# Fitting a minibinder to a DJ-1/PfpI family protein

This site poses two chemical problems at once: nonpolar helical surface needs covering, and the backbone along a neighbouring strand edge needs hydrogen-bond partners. The target is a bacterial DJ-1/PfpI family protein, and a 91-residue minibinder meets it with two helices, its fourth strand and nearby loops. All structures and outcomes here are model predictions, plausible but unmeasured.

Target sequence: AGPTVLGHLGLLKGKKYTCFQSMDEDFQGEYQYAYTVTDGNIITGISAAASIEFAFAILEKLIGHEKTEALKQSIYYDAAH

Starting binder: MREIFEALLREFREAAGGDTEVTVTRDGTTITAEVVRDGRRSAATVELPEGSEVSEDEVYGHRAALVAQAVARLLSEEGEELYAEFEPFPN

Co-folded model of the target and the binder:
């Protein structure tokens, strides 16, 4: 499940992505060891630890960078990180 | 963490449209986010590890990620072609 589903569908070819390192396979993409990776229309998160960052990455796609950053600041998210 | 989840829930509901219903439920170790708009439905689930207590903060994190994923899936079915996946726990 998770990002490996995208890999098995061929959607990670030529794309940057992340997942649990132990679940990684040759998906013909560029694996990155990071909480979240966004490459165009592909957003992947590495683990439960990335859950909030993953949600913000998706929100940024929906409402844009400026509005997402404004939300983060209004709830002091960046100050905690 | 509750405040972060509530802010994200509000923003995702608005991004999906004003008539969008978002429900997050827990049944035992299963947490489900369901999004419904104009008769279309999407959902995302996570199965929490058995035996260990998952903190309230971790649960809110999972709820936020599930809401985000369910909304992304709904919009992808409308032709947005947004693919968002994460695996909270290793297999």
């Amino acid at each position: 499940a998770g990002p490996t589903v995208l890999g098995h569908l061929g959607l990670l070819k030529g794309k940057k992505y992340t997942c649990f390192q132990s679940m990684d396979e040759d998906f013909q993409g560029e694996y990155q060891y990071a909480y979240t990776v966004t490459d165009g229309n592909i957003i992947t998160g590495i683990s439960a630890a990335a859950s909030i960052e993953f949600a913000f990455a998706i929100l940024e796609k929906l409402i844009g960078h400026e509005k997402t950053e404004a939300l983060k600041q209004s709830i002091y998210y960046d100050a905690a990180h | 963490m509750r405040e972060i989840f509530e802010a994200l829930l509000r923003e995702f509901r608005e991004a999906a449209g004003g008539d969008t219903e978002v429900t997050v439920t827990r049944d035992g170790t299963t947490i489900t986010a369901e999004v419904v708009r104009d008769g279309r439905r999407s959902a995302a689930t996570v199965e929490l590890p058995e035996g260990s207590e998952v903190s309230e903060d971790e649960v809110y994190g999972h709820r936020a990620a599930l809401v985000a994923q369910a909304v992304a899936r709904l919009l992808s079915e409308e032709g947005e072609e947004l693919y968002a996946e994460f695996e909270p726990f290793p297999n």

Every substitution is in the binder. Each design is built from, and compared with, the template, meaning the best design so far.

## p.Phe12Tyr and p.Phe89Ile

Binder Phe12, in helix 1, covers target Ala55, Ile58, Leu59 and Leu62, while loop residue Phe89 touches target Ala48. With both substituted, the predicted hold is neither tighter nor looser. Tyr12 hydrogen-bonds to the backbone of target Ala55 and Leu59, but lost packing at binder His62 and Phe86 may offset this.

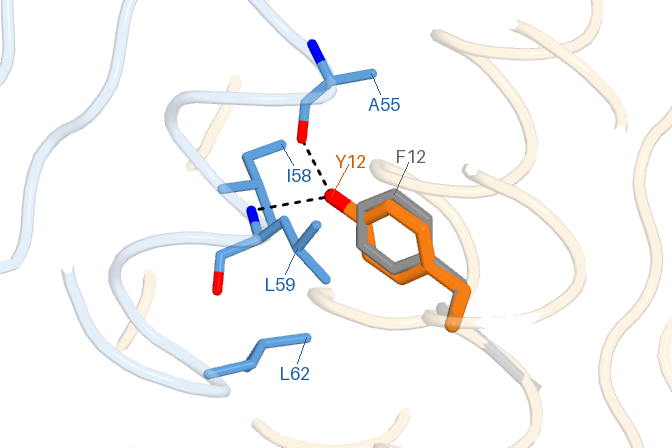
p.Phe12Tyr, with the old side chain gray, the new one orange, and target Ala55, Ile58, Leu59 and Leu62 blue. Dashes in these pictures mark polar contacts in a single prediction; the text follows the consensus of the predictions, so the two can differ.

## p.His62Ile

Binder His62, in helix 2, rests against target Ala48. Introduce isoleucine and predicted binding improves, making this the template. Ile62 keeps that contact, and binder Ala65 now reaches target Phe54. A hydrocarbon side chain probably suits the alanine methyl better than a polar imidazole does.

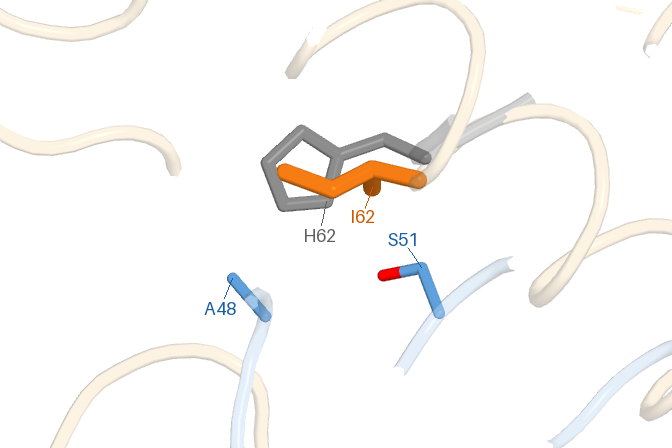
p.His62Ile beside target Ala48 and Ser51.

## p.Leu8Phe and p.Glu85Ile

Binder Leu8, in helix 1, touches target Phe56; Glu85, in the binder's strand, lies against target Gly2, Pro3 and Leu6. If tested, this pair should come out behind the template. Ile85 preserves the glutamate's contacts. Phe8 spreads onto target Ile52, Ala55 and Leu71 while binder Ile4 loses target Ile52, suggesting crowding, though neither substitution is isolated.

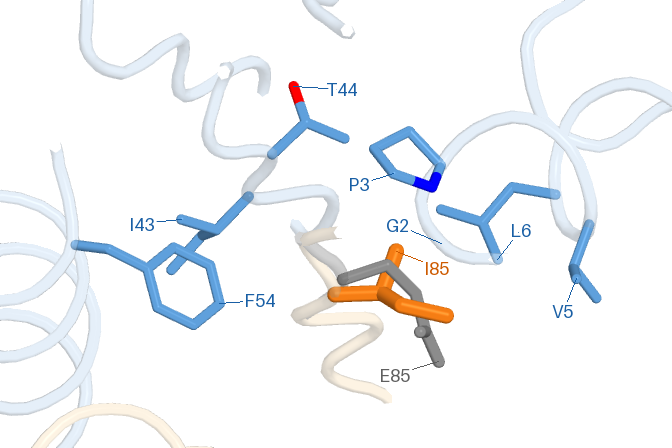
p.Glu85Ile with target Gly2, Pro3, Leu6 and Ile43.

## p.Glu11Ala

Alanine replaces binder Glu11, which reaches from helix 1 to target Leu59 and Leu71. Predicted affinity is maintained. Ala11 retains only target Leu59, so neither the charge nor the longer reach seems essential.

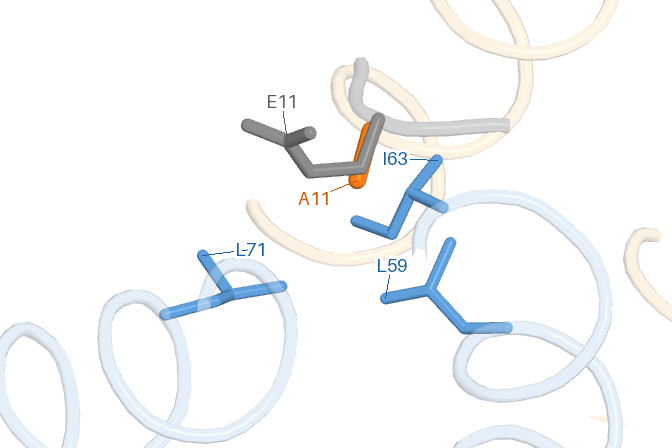
p.Glu11Ala near target Leu59, Ile63 and Leu71.

## p.Gly61Leu

This change adds a side chain at binder Gly61, in helix 2, which grazes target Ser51 and Ile52. The modelled hold is much the same. Leu61 settles against target Ile52 as binder Met1 leaves it, possibly just trading one contact for another.

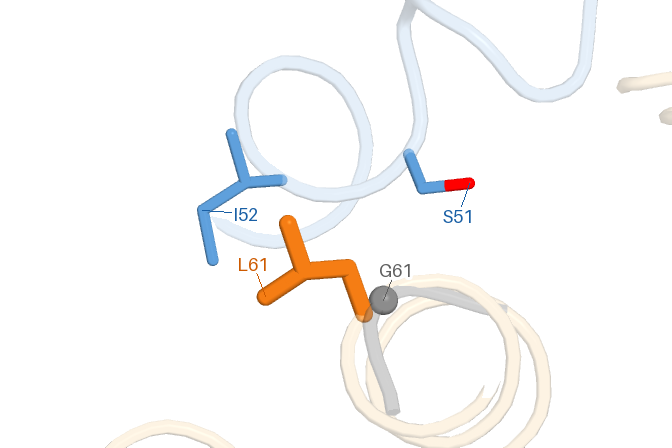
p.Gly61Leu beside target Ser51 and Ile52.

## p.Glu85Val

Besides touching target Gly2, Pro3 and Leu6, binder Glu85 pairs its backbone with target Ile43 and Gly45. Introduce valine and there is no real shift in predicted binding. All these contacts persist, consistent with a position that works mainly through its backbone.

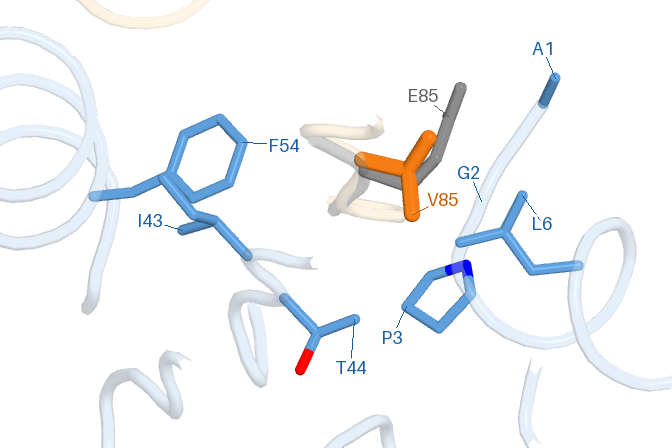
p.Glu85Val among target Gly2, Pro3, Leu6 and Ile43.

## p.Leu75Phe

Binder Leu75, in helix 2, meets target Leu62. If tested, phenylalanine should come out level with the template. The ring finds the same leucine and no further partner, so its extra area apparently goes unused.

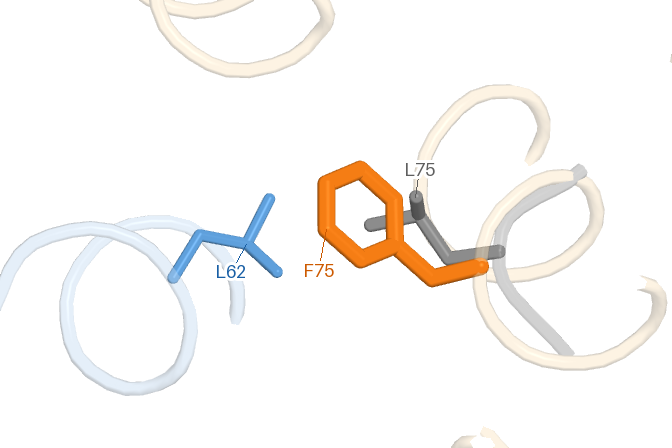
p.Leu75Phe next to target Leu62.

## p.Ala65Phe and p.Ala68Leu

Larger residues replace two alanines of binder helix 2: Ala65, facing target Ser51 and Phe54, and Ala68, facing target Ala55 and Ile58. Predicted affinity worsens sharply. The binder can no longer be placed reliably, leaving its new contacts unknown. The helices probably sit too close for this much bulk, although either substitution could be responsible.

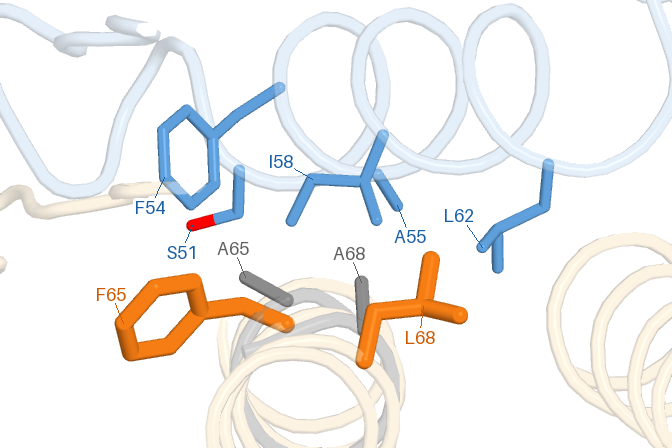
p.Ala65Phe and p.Ala68Leu with target Ser51, Phe54, Ala55 and Ile58.

## p.Leu82Ile

This change moves the branch point of binder Leu82, a loop residue nestled against target Asn41, Ile43 and Lys61. The computed hold neither tightens nor loosens. Ile82 only brushes these residues, suggesting that snug packing here is dispensable.

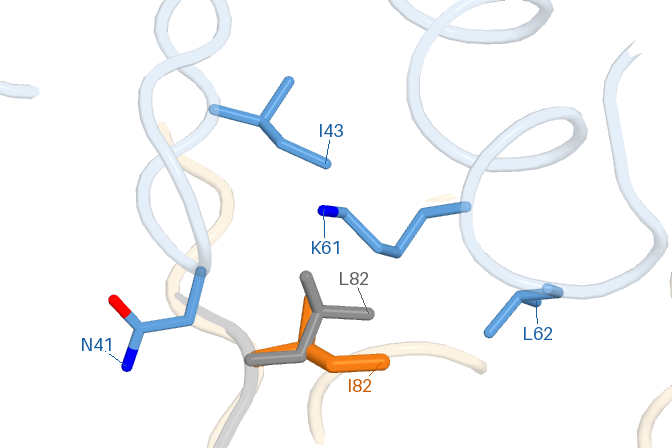
p.Leu82Ile near target Asn41, Ile43 and Lys61.

## p.Met1Phe and p.Gly61Leu

Binder Met1 touches target Ile52, and binder Gly61 skims target Ser51 and Ile52. Introduce both substitutions and predicted binding declines. Phe1 finds no lasting partner and Leu61 makes only glancing contact, so target Ile52 is probably less well covered. Since p.Gly61Leu alone is neutral, Phe1 or the combination is the likely cause.

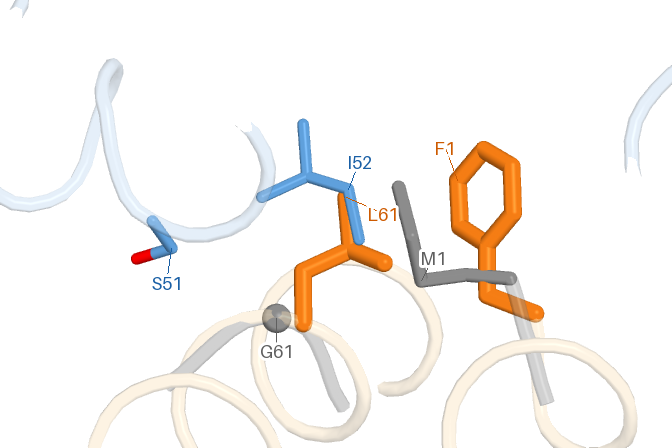
p.Gly61Leu and p.Met1Phe with target Ser51 and Ile52.

## p.Asp38Asn and p.Glu87Gln

Binder loop residue Asp38 has no stable target contact, while Glu87, in the binder's strand, touches target Met23. If tested, the two amides should finish level with the template. Asn38 stays unengaged and Gln87 adds target Ala1. Neither negative charge appears important.

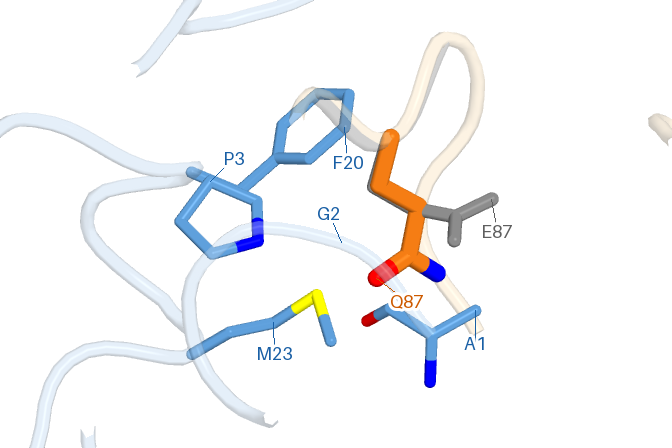
p.Glu87Gln near target Ala1, Phe20 and Met23.

## p.Leu8Phe and p.Glu85Phe

Aromatic rings replace binder Leu8, against target Phe56, and binder Glu85, against target Gly2, Pro3 and Leu6. Expected affinity worsens. Phe85 keeps the strand pairing and adds target Ala1; Phe8 again reaches target Ile52 as binder Ile4 loses it. The repetition points toward crowding by Phe8, without proving it.

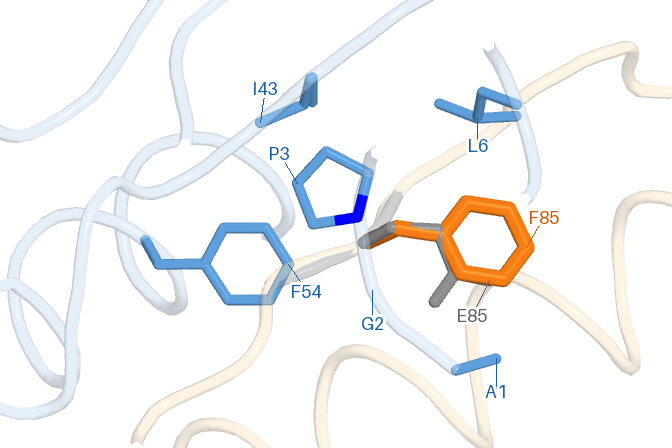
p.Glu85Phe with target Ala1, Gly2, Pro3 and Leu6.

## p.Pro90Ile

The change is at binder Pro90, in the terminal loop against target Phe20. The predicted hold is no tighter or looser. Ile90 also reaches target Met23, but giving up proline's rigidity may cancel the benefit.

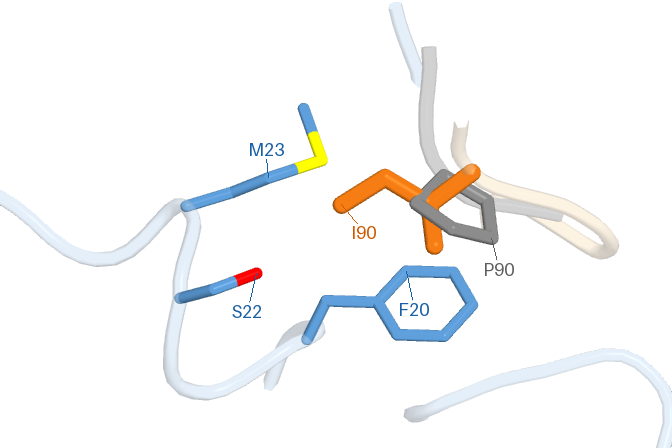
p.Pro90Ile beside target Phe20, Ser22 and Met23.

## p.Phe12Thr

The ring of binder Phe12 spans target Ala55, Ile58, Leu59 and Leu62. Introduce the much smaller threonine and computed binding hardly shifts. Thr12 scarcely reaches the target, but binder Leu8 gains target Ile52 and Ala55, which may compensate.

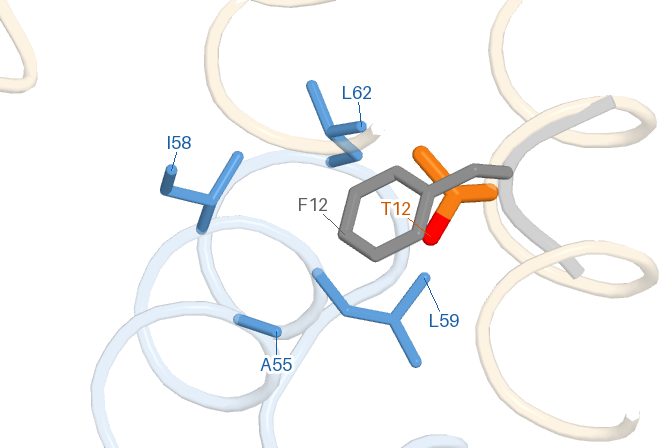
p.Phe12Thr facing target Ala55, Ile58, Leu59 and Leu62.

## p.Gly79Asp and p.Leu82Arg

In the loop before the binder's fourth strand, Gly79 makes no persistent contact and Leu82 touches target Asn41, Ile43 and Lys61. If tested, this pair should fall far behind the template. Arg82 retains only target Asn41. Because loosely packed Ile82 is tolerated, lost packing seems an insufficient explanation. Arginine may be repelled by target Lys61, or the loop may need glycine's flexibility.

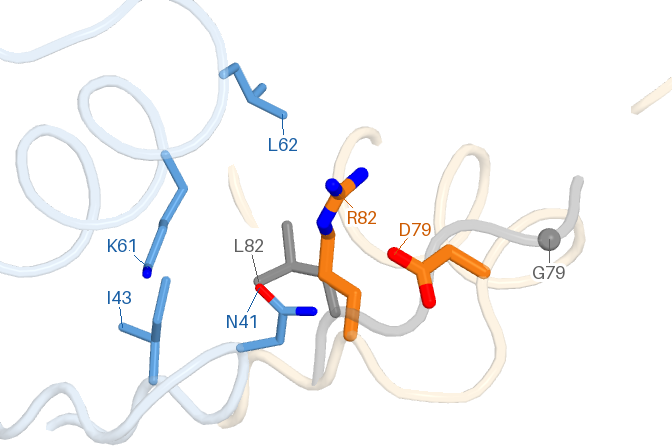
p.Leu82Arg and p.Gly79Asp with target Asn41, Ile43 and Lys61.

## p.Glu81Pro and p.Pro88Ala

One binder loop gains a proline and another loses one: Glu81 hydrogen-bonds through its backbone to target Asn41, and Pro88 does so to target Ala48, which it also rests against. Predicted affinity improves, and this design becomes the template. Those contacts survive, while binder Glu87 gains a hydrogen bond to the backbone of target Gly2 and contact with target Phe20. Pro81 may stiffen its loop while Ala88 lets the tail settle, but their contributions cannot be separated.

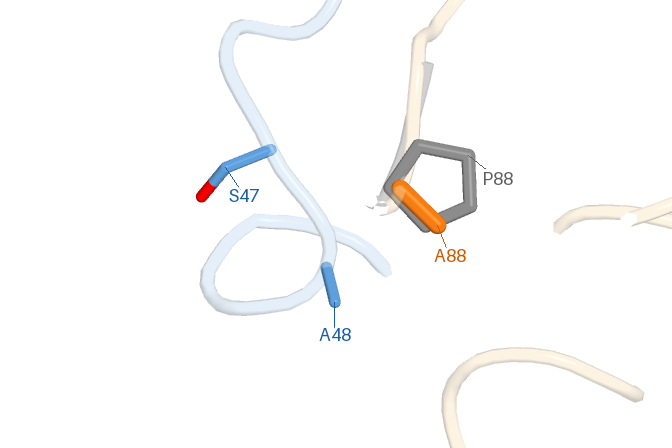
p.Pro88Ala beside target Ser47 and Ala48.

## p.Gln69Leu and p.Phe86Ser

Binder Gln69, in helix 2, lightly brushes target Phe54 and Ile58; Phe86, in the binder's strand, lies against target Gly45 and Phe54. With both changed, the modelled hold is far looser. Leu69 and Ser86 both touch target Phe54, but binder Ala88 loses its hydrogen bond and packing with target Ala48. Removing the ring plausibly leaves a gap that unseats the tail, though Leu69 may contribute.

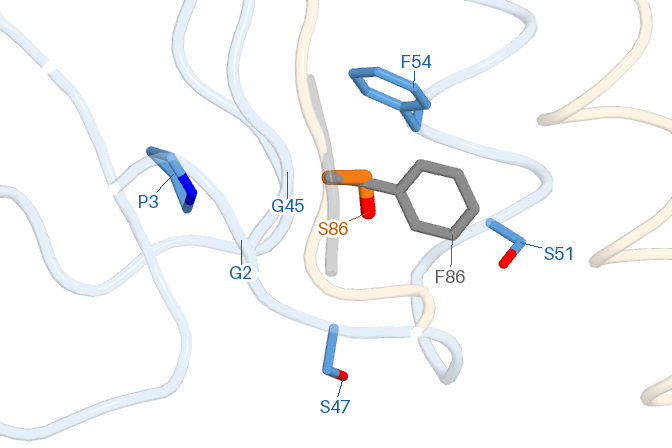
p.Phe86Ser among target Gly45, Ser47, Ser51 and Phe54.

## p.Ala84Val and p.Phe86Tyr

On the binder's strand, Ala84 faces target Phe54 and Ile58, and Phe86 meets target Gly45 and Phe54. Introduce valine and tyrosine and predicted binding stays about the same. Tyr86 keeps the ring's contacts and hydrogen-bonds to target Ser51, while Val84 exchanges target Phe54 for Ile43. Contacts lost at binder Ala15, Leu82 and Glu87 may balance any gain.

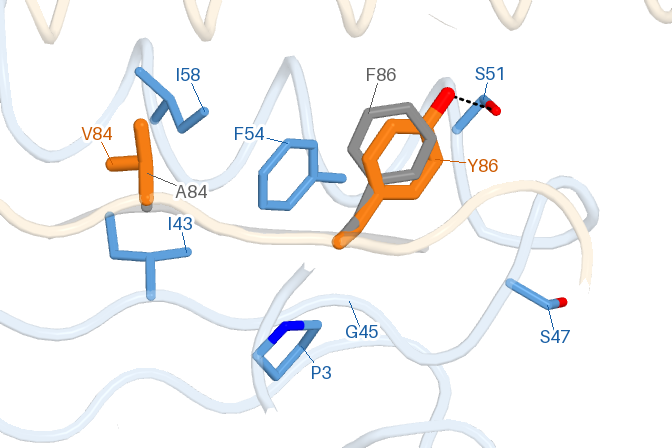
p.Phe86Tyr and p.Ala84Val with target Ile43, Ser51, Phe54 and Ile58.

## p.Ala68Thr and p.Phe89Lys

Polar residues replace binder Ala68, against target Ala55 and Ile58, and binder Phe89, against target Ala48. Computed affinity worsens greatly. Thr68 keeps the same neighbours, Lys89 makes only a backbone hydrogen bond to target Ala48, and binder Glu87 loses its bond to target Gly2. A hydroxyl wedged into a tight nonpolar seam could explain the drop, but so could the charge at binder position 89.

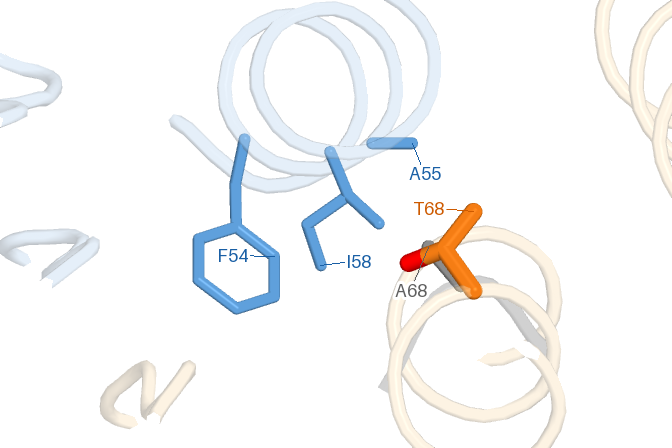
p.Ala68Thr facing target Phe54, Ala55 and Ile58.

## p.His62Ile, p.Glu81Pro and p.Pro88Ala together

The best design carries these three substitutions and is predicted to bind far better than the starting binder.

Final binder: MREIFEALLREFREAAGGDTEVTVTRDGTTITAEVVRDGRRSAATVELPEGSEVSEDEVYGIRAALVAQAVARLLSEEGEPLYAEFEAFPN

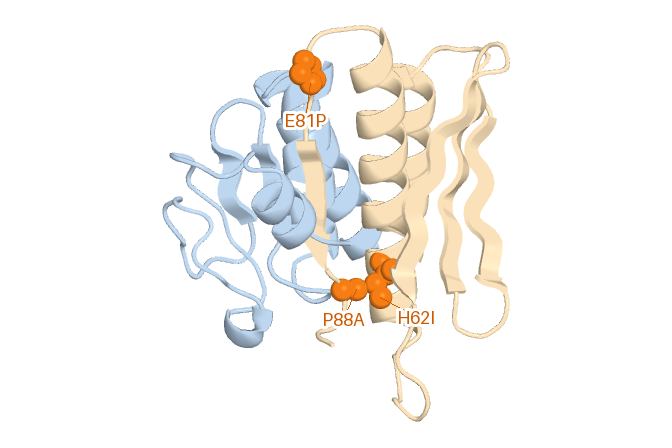
The whole final complex, with the target pale blue, the binder pale orange and the substituted side chains as orange spheres.

## What this target wants

The predictions favor a binder strand whose positions 83 and 85 pair with the backbone of target Asn41, Ile43 and Gly45, flanked by backbone hydrogen bonds from positions 81 and 88. Proline at 81 and alanine at 88 do well together. Binder position 85 accepts glutamate or valine, whereas 86 appears to need an aromatic ring beside target Phe54.

On binder helix 2, they favor nonpolar isoleucine at 62 against target Ala48, with small alanines at 65 and 68. Binder helix 1 covers the nonpolar surface from target Ile52 to Leu62 and tolerates a smaller residue at either 11 or 12.

The binder changes to avoid all come from paired substitutions, so each is only a suspect: bulk at 65 and 68, threonine at 68 with lysine at 89, serine at 86 with leucine at 69, aspartate at 79 with arginine at 82, and phenylalanine at 1 or 8. Extra contacts often leave predicted affinity unchanged; preserving the close fit of helix 2 and the strand seems to matter more.